# Design review: a helical minibinder against a Malvoideae ankyrin repeat protein

Target sequence: MDERLRTAARAGNVSDVYTLIQRDGNALRCFEEVVFIETPLHVAAEEGCIGFAMEMMNLKPSFARKLNQQGLSPIHIAVKRGHKEMVLRFLEIDKDLARVKGKKGKTPLHFLSKAGNPDGLVDRFLEVCPECIRNVTTTNRTALHIAAERNRLDVSKF

Starting binder sequence: SDPKLDRLIAQLKEDSRAFGGDLKLVDEFRRLLDEGRRIAREKGYVEDFKEVLRLTIEGLEQMRVAKSKKPYVETAIAILEYLLNQ

Backbone model:
Amino acid sequence: MDERLRTAARAGNVSDVYTLIQRDGNALRCFEEVVFIETPLHVAAEEGCIGFAMEMMNLKPSFARKLNQQGLSPIHIAVKRGHKEMVLRFLEIDKDLARVKGKKGKTPLHFLSKAGNPDGLVDRFLEVCPECIRNVTTTNRTALHIAAERNRLDVSKF
Amino acid sequence: SDPKLDRLIAQLKEDSRAFGGDLKLVDEFRRLLDEGRRIAREKGYVEDFKEVLRLTIEGLEQMRVAKSKKPYVETAIAILEYLLNQ
């Protein structure tokens, strides 16, 4: 990723992105051609920069489904980091983001079940996507299964 | 309100405490169950929710856990079986 884009995303600096686009009309198009790539939207999701994330959703909605090298989409990252308002904003824009599969077939609900459920975020996921509770990982684990087992049931996780 | 579910969740918390587990995680498990059941009833997905319960029971039955954690897994299965028969 261009370091100027990374810096703009970390700082939430939307105007710097538009400046880069004016200088190079292809500044954001290179991300669309690569399967596993960190986009400015992933960086904003990591940092919790909601305004920048929403502007990136407007500019490049396709980035919302891109997986980085760790197999995470921006909404997976936002769930993992506990950025509740950003997650809710993603779902308002595109409810189908609740079904995006990352590494090992994990949806955002699977990550939420592992990371914990701050302030009723599970409720919002299930209202937007009732069928998400049916999703299973590549090892046939439901979100309920993950929620039950995360209570230190795996002996190998000392 | 469901007094039997409340008793089973209370048992699950006791089982968690016995091996040093986190009681907050039991509360989160309960909340996921409650919301999943509520939404399934409201949206007409009750049979789909029951299939999720069956899949989850199967997964928990296949888990290898330390002896001290077996009561927790058995109580979790009992909760899911109780809801499955509702």
């Amino acid at each position: 990723m261009d370091e100027r884009l990374r810096t703009a995303a970390r700082a939430g600096n939307v105007s710097d992105v538009y400046t880069l686009i004016q200088r190079d009309g292809n500044a954001l198009r290179c991300f669309e051609e690569v399967v596993f790539i960190e986009t400015p939207l992933h960086v904003a999701a990591e940092e919790g920069c909601i305004g920048f994330a929403m502007e990136m959703m407007n500019l490049k909605p396709s980035f919302a489904r891109k997986l980085n090298q760790q197999g995470l989409s921006p909404i997976h990252i936002a769930v993992k980091r506990g950025h509740k308002e950003m997650v809710l904003r993603f779902l308002e824009i595109d409810k189908d983001l609740a079904r995006v599969k990352g590494k090992k077939g994990k949806t955002p609900l699977h990550f939420l079940s592992k990371a914990g459920n701050p302030d009723g975020l599970v409720d919002r996921f299930l209202e937007v996507c009732p069928e998400c509770i049916r999703n299973v990982t590549t090892t046939n684990r439901t979100a309920l299964h993950i929620a039950a087992e995360r209570n230190r049931l795996d002996v190998s996780k000392f | 309100s469901d007094p039997k579910l409340d008793r089973l969740i209370a048992q699950l918390k006791e089982d968690s405490r016995a091996f040093g587990g986190d009681l907050k995680l039991v509360d989160e498990f309960r909340r996921l169950l409650d919301e999943g059941r509520r939404i399934a009833r409201e949206k007409g997905y009750v049979e789909d929710f029951k299939e999720v319960l069956r899949l989850t029971i199967e997964g928990l039955e296949q888990m290898r856990v330390a002896k001290s954690k077996k009561p927790y897994v058995e109580t979790a299965i009992a909760i899911l079986e109780y809801l499955l028969n509702q």

The target is an ankyrin repeat-containing protein from Malvoideae, or possibly one domain of it, and the binder is an 86-residue minibinder with four helices. All structures here are generated by a model, and all effects on binding are predicted from those structures rather than measured.

The site is largely helical. Target residues A143, L144, A147 and A148 form its middle, facing binder helices 2 and 3. To one side lie the target's D123, E127, P130, I133 and R134. To the other, target R150 leads into a loop bearing N151, R152 and L153, where binder helices 1 and 4 approach. Residue numbers above 100 always belong to the target. Each mutant is made from, and compared with, the incumbent, meaning the best design so far.

## The N151 loop and the surface around P130

The first mutant combines K69E and Y72Q in helix 4, and predicted affinity falls. In the starting design, K69 hydrogen-bonds to the backbone of target R152 and Y72 to that of target A148, while both rest against L153. Glutamate cannot donate lysine's hydrogen bond, and glutamine lacks tyrosine's broad ring. Either change could matter, but the mutant cannot be placed reliably on the target, so its contacts are unknown.

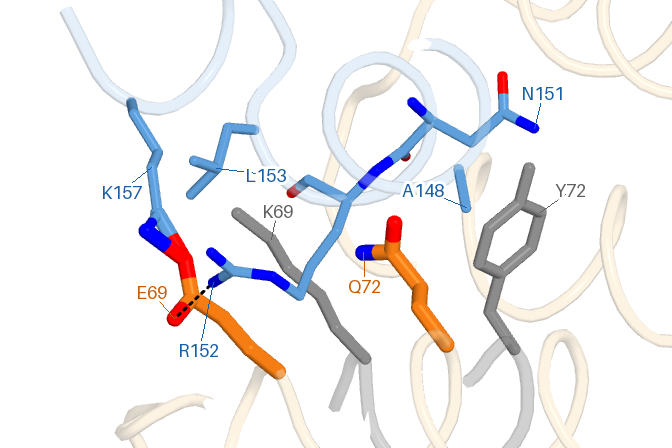
Binder mutations K69E and Y72Q near target A148, N151, R152 and L153, with old side chains in gray, new ones in orange and target residues in blue. Throughout, dashed lines are the polar contacts of just the one model drawn; the text follows the consensus of the predictions, so the two can differ.

K43V, in helix 2, is computed to be unfavorable. The lysine lies against target P130, whereas the valine mutant has no dependable binding geometry. A short, branched side chain may fail to reach the proline, and valine is also generally less suited to a helix.

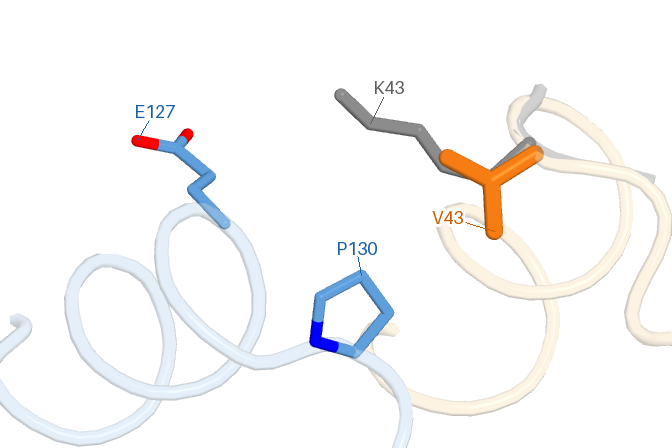
Binder mutation K43V beside target E127 and P130.

With K69M alone, the modelled interaction gets weaker. Methionine could in principle preserve lysine's packing against target L153, but it cannot donate a hydrogen bond to the R152 backbone. This suggests that the amino group matters, although the mutant's placement is too uncertain to confirm it.

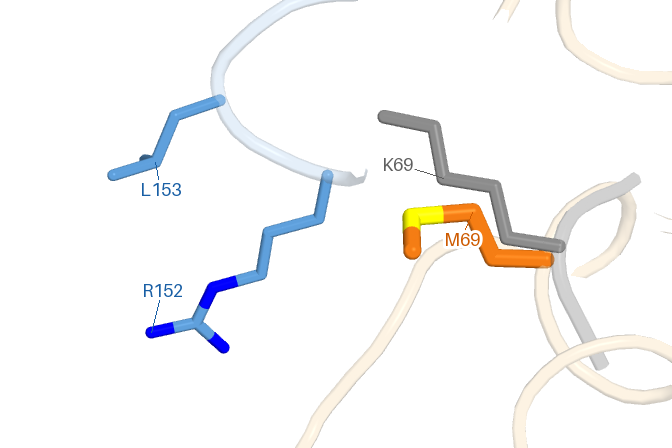
Binder mutation K69M beside target R152 and L153.

R38Y, in helix 2, is predicted to be damaging. The arginine forms a salt bridge with target E127, which a neutral aromatic ring cannot reproduce. No trustworthy complex emerges for the mutant, so the lost charge pair is a plausible explanation only.

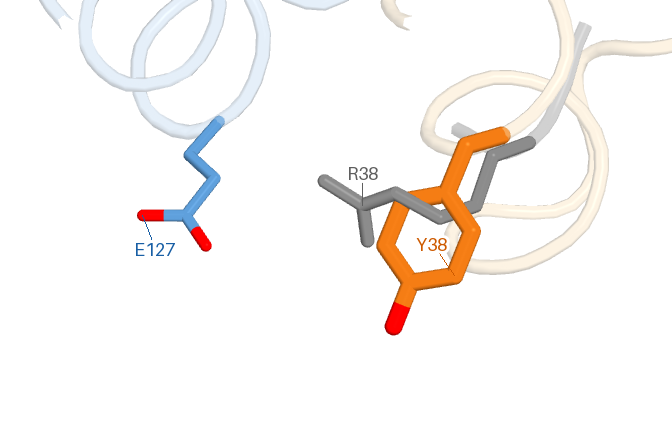
Binder mutation R38Y beside target E127.

Pairing G21Y, in the loop after helix 1, with V52D, in helix 3, lowers predicted affinity. G21 only grazes target N151, while V52 nestles against target I133, R134 and T142. Burying a carboxylate there could be costly, as could replacing a flexible loop glycine. The model does not settle on a bound arrangement, and the two effects cannot be separated. The starting design remains the incumbent.

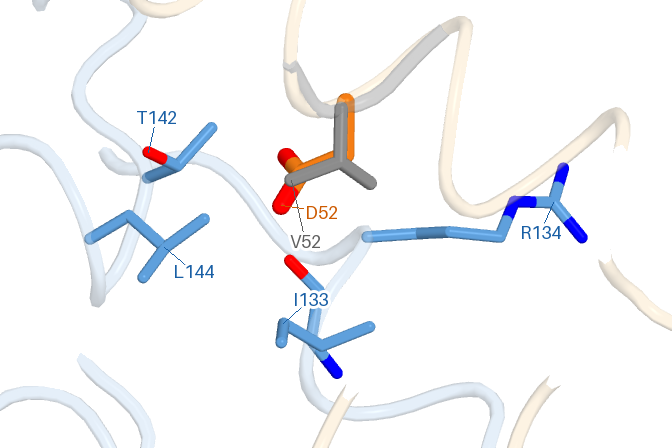
Binder mutation V52D, laid onto the earlier design's pose, among target I133, R134, T142 and L144.

## The acidic patch and the edges of helix 2

E35A, in helix 2, makes the modelled interaction much stronger, and this mutant becomes the incumbent. The glutamate presses against target D123, putting two negative charges close together. Alanine makes only glancing contact with target V122, D123 and L126, so the gain probably comes from relieving repulsion. Elsewhere, binder L55 picks up contact with target T142, and binder Y72 moves its hydrogen bond from the A148 backbone to N151.

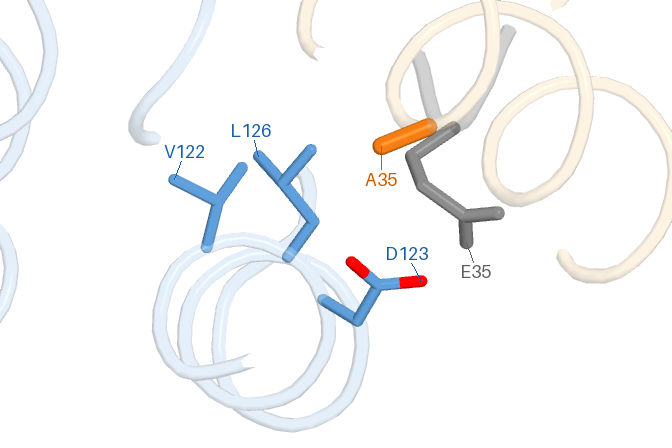
Binder mutation E35A beside target V122, D123 and L126.

When L25Y in helix 2 is combined with Y45V in helix 3, predicted affinity falls sharply. Tyrosine at 25 keeps leucine's contacts with target R150 and N151, but valine at 45 gives up target P130 and finds no lasting replacement. Binder L55 also leaves target T142. The loss at P130 is a likely contributor, though the added bulk at 25 may share the blame.

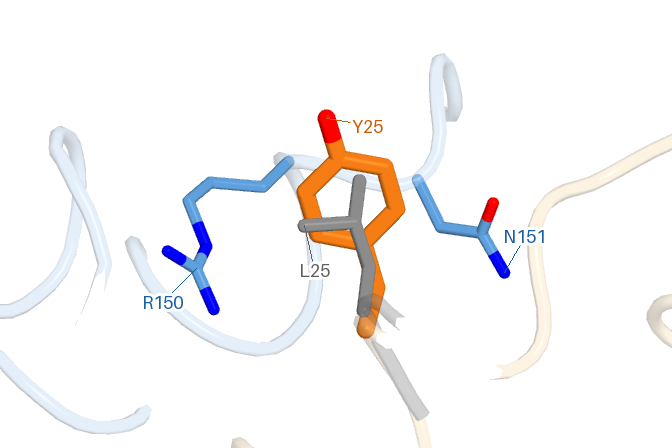
Binder mutation L25Y beside target R150 and N151.

The charge reversal R38E is computed to be unfavorable. In the incumbent, R38 forms salt bridges with both target D123 and E127; glutamate holds no persistent contact with the target. Taken with R38Y, this points to a need for positive charge opposite the acidic patch.

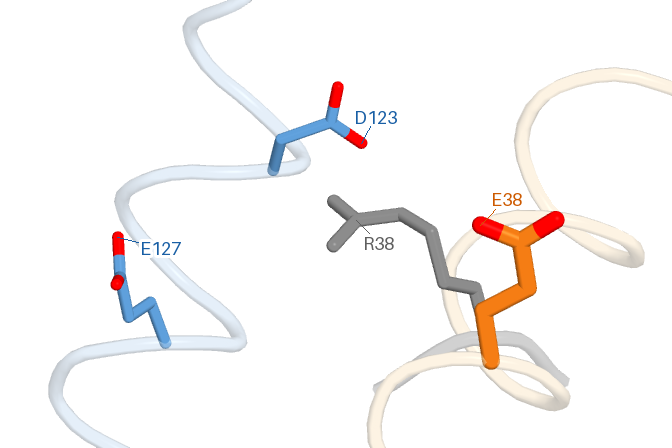
Binder mutation R38E beside target D123 and E127.

S16H in helix 1 and K43Y in helix 2 are together predicted to be severely damaging. Histidine retains serine's hydrogen bond to target N151 and adds packing there, although binder Y72 loses its own bond to N151 and returns to the A148 backbone. Tyrosine at 43 leaves target P130 and merely brushes E127. That would fit the K43V result, but the rearrangement around N151 could also contribute.

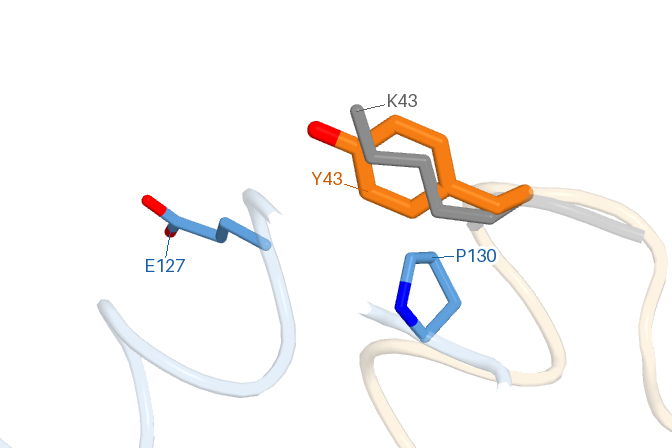
Binder mutation K43Y beside target E127 and P130.

## Helix 3 and its neighbors

With G59Q in helix 3 and V65P in the following loop, the modelled interaction gets much weaker. Glutamine rests against target H145, which glycine hardly reaches, while proline loses valine's faint contact with target L153. Binder M63 also parts from target E149. These modest shifts do not readily explain so large an effect; proline may constrain the loop, or position 59 may have little room.

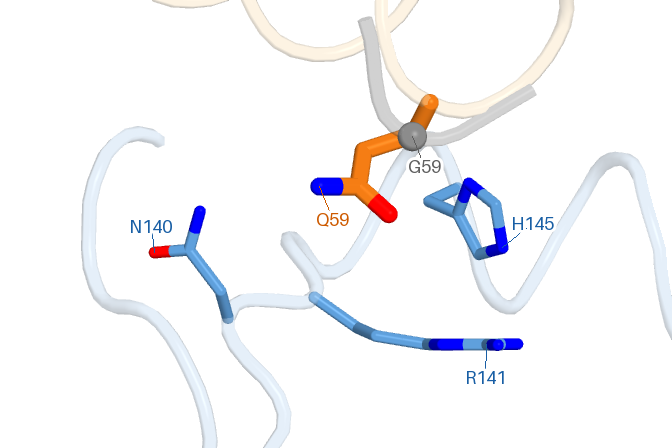
Binder mutation G59Q near target N140, R141 and H145.

L25V with Y45K is predicted to be tolerated, leaving the design about level with the incumbent, and is not carried forward. Valine still meets target R150 and N151. Lysine exchanges tyrosine's packing on target P130 for a salt bridge with E131. Set against the mutant containing Y45V, this suggests that position 45 can serve in more than one way, provided it reaches the target.

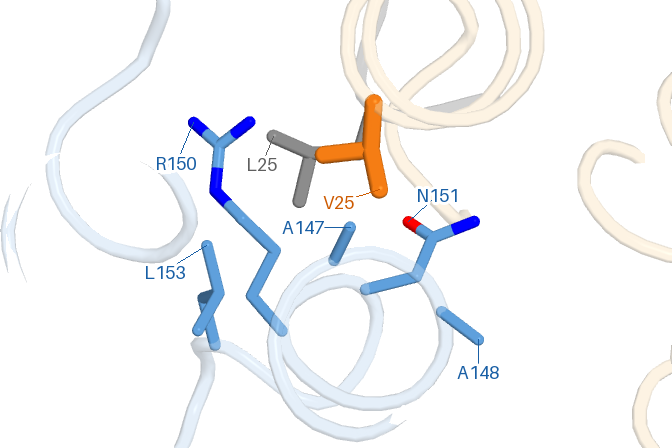
Binder mutation L25V near target A147, A148, R150 and N151.

## The central face and the rim at G116

Predicted affinity falls with F29H, in helix 2. Phenylalanine covers target A147 and A148, whereas histidine keeps only A148. The alanine methyl groups offer a polar ring no hydrogen-bond partner, so the larger, nonpolar ring probably suits them better.

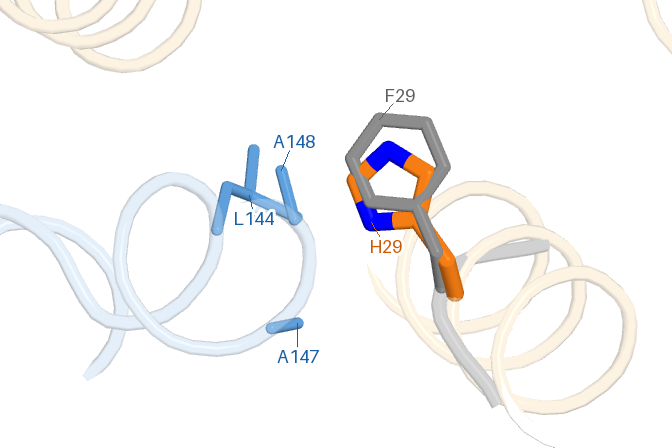
Binder mutation F29H beside target L144, A147 and A148.

L32D, a turn further along helix 2, is computed to be highly unfavorable. The leucine sits against target L144 in the middle of the interface, and with aspartate the binder has no reliable docked position. The likely cause is the replacement of a hydrophobic contact with a charge that is costly to remove from water.

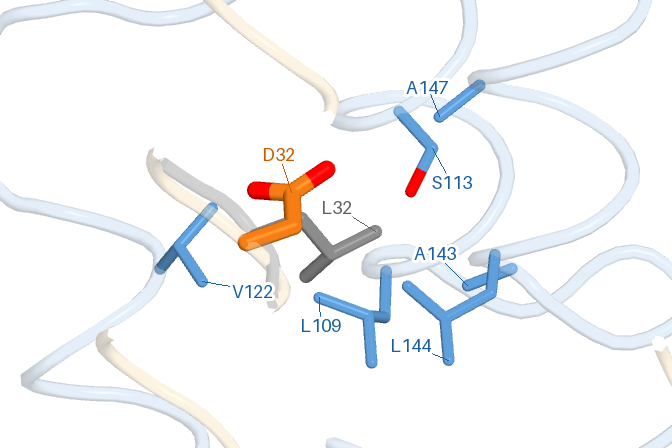
Binder mutation L32D, laid onto the earlier design's pose, near target V122, A143, L144 and A147.

E28S, also in helix 2, weakens the modelled interaction. The incumbent's glutamate lies against target G116; serine instead hydrogen-bonds to the backbone of target S113. The new bond apparently does not make up for the lost packing, or for removing a negative charge near target R150, which pairs with E28 in the starting design.

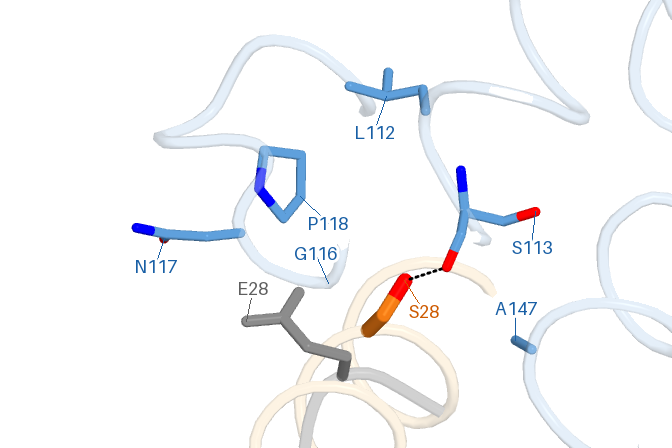
Binder mutation E28S near target S113, G116 and N117.

D48Q and T56V, both in helix 3, are jointly predicted to be advantageous, and they join E35A in the incumbent. Glutamine stays against target R134 but gives up aspartate's salt bridge. Valine loses threonine's hydrogen bond to target T142 while keeping L144 and H145, and the backbone of binder L55 gains a hydrogen bond to H145. A methyl group in place of a hydroxyl may better suit the nonpolar surroundings of L144, but neither mutation is tested alone.

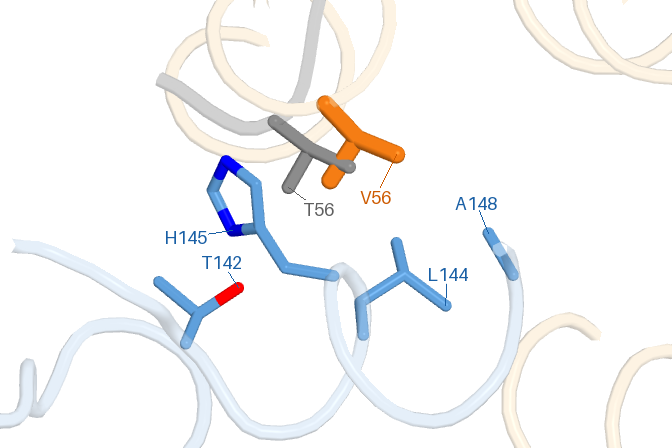
Binder mutation T56V among target T142, L144, H145 and A148.

## The flanks at R150, P130 and N151

With L25V and E28D together in helix 2, predicted affinity rises, and both pass into the incumbent. Valine preserves the contacts with target R150 and N151. E28 by this stage only skims target N117 and R150, whereas the shorter aspartate fits against G116 and forms a salt bridge with R150. Binder F19 also gains contact with N151, and binder R64 makes a backbone-to-backbone hydrogen bond with target V155. A better-placed carboxylate is an attractive explanation, consistent with E28S, although the credit belongs to the pair.

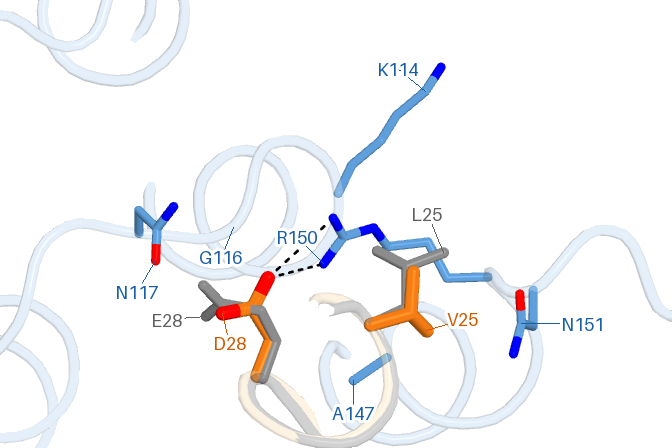
Binder mutations L25V and E28D near target G116, N117, R150 and N151.

The combination of G21N in the first loop and I39L in helix 2 is computed to be unfavorable. Leucine keeps isoleucine's contacts with target L126 and E127 but misses P130. Asparagine loses glycine's slight contact with target N151, and the hydrogen bonds to N151 from binder S16 and the D22 backbone disappear. Binder D28 also comes off target G116. Both flanks are disturbed, so either mutation could be responsible.

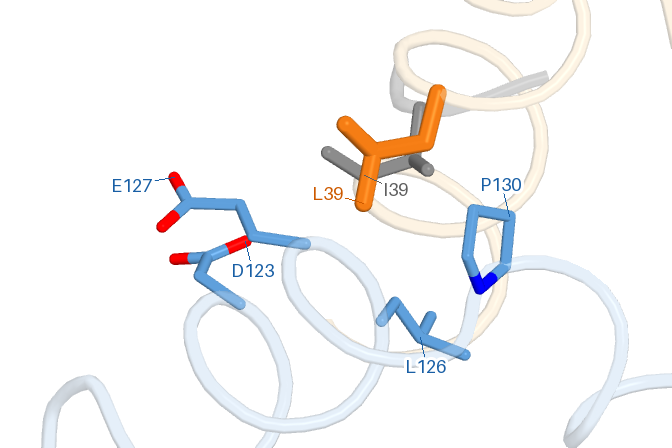
Binder mutation I39L near target D123, L126, E127 and P130.

F19W, in helix 1, leaves predicted affinity essentially unchanged, and the incumbent stands. Phenylalanine touches target N151, and the larger tryptophan extends to L153 as well, but binder S16 loses its hydrogen bond to N151. The gain and the loss may roughly cancel.

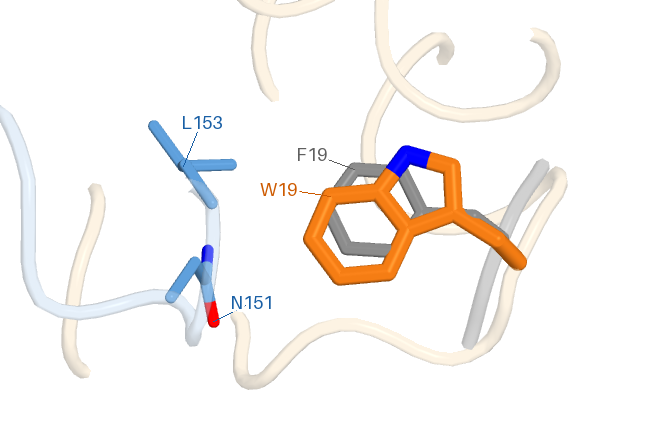
Binder mutation F19W beside target N151 and L153.

## The whole interface

The best design carries L25V, E28D, E35A, D48Q and T56V. Its modelled interaction is much stronger than that of the starting design, and its interface is predicted with confidence.

Final binder sequence: SDPKLDRLIAQLKEDSRAFGGDLKVVDDFRRLLDAGRRIAREKGYVEQFKEVLRLVIEGLEQMRVAKSKKPYVETAIAILEYLLNQ

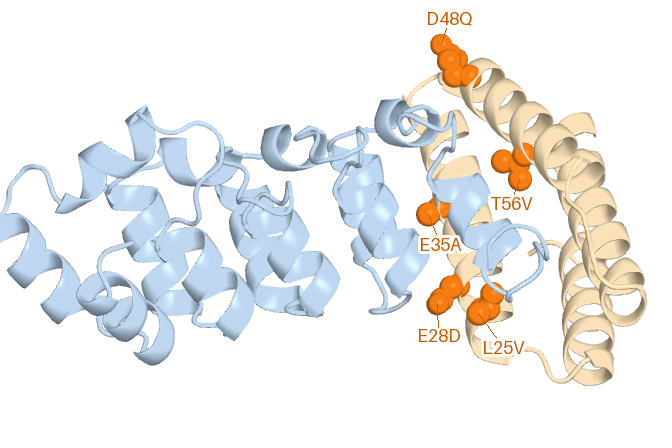
The final complex, with the target in pale blue, the binder in pale orange and side chains that differ from the start as orange spheres.

At the center, the predictions favor a nonpolar binder face over target L144, A147 and A148, supplied here by F29, L32, L33, V52, V56 and L60. The most direct evidence is at 29 and 32, where a polar ring and an acid, respectively, are each predicted to be damaging.

Around that center, they favor matched charges. Opposite target D123 and E127, binder position 38 does best as arginine and position 35 as a small, neutral residue; acids are to be avoided at both. Negative charge is better placed at 28, where aspartate, accompanied by valine at 25, pairs with target R150. The salt bridge from 48 appears dispensable, and binder E51 pairs with target R134 in the final design.

On the flanks, the predictions favor keeping binder I39 and K43 against target P130, with a side chain at 45 long enough to reach P130 or E131. At the target's N151 loop, they favor lysine at 69 and accept either phenylalanine or tryptophan at 19. Binder S16, G21, G59, V65 and Y72 are sensible to retain, since every mutant that changes one has lower predicted affinity, though each is altered only alongside another position.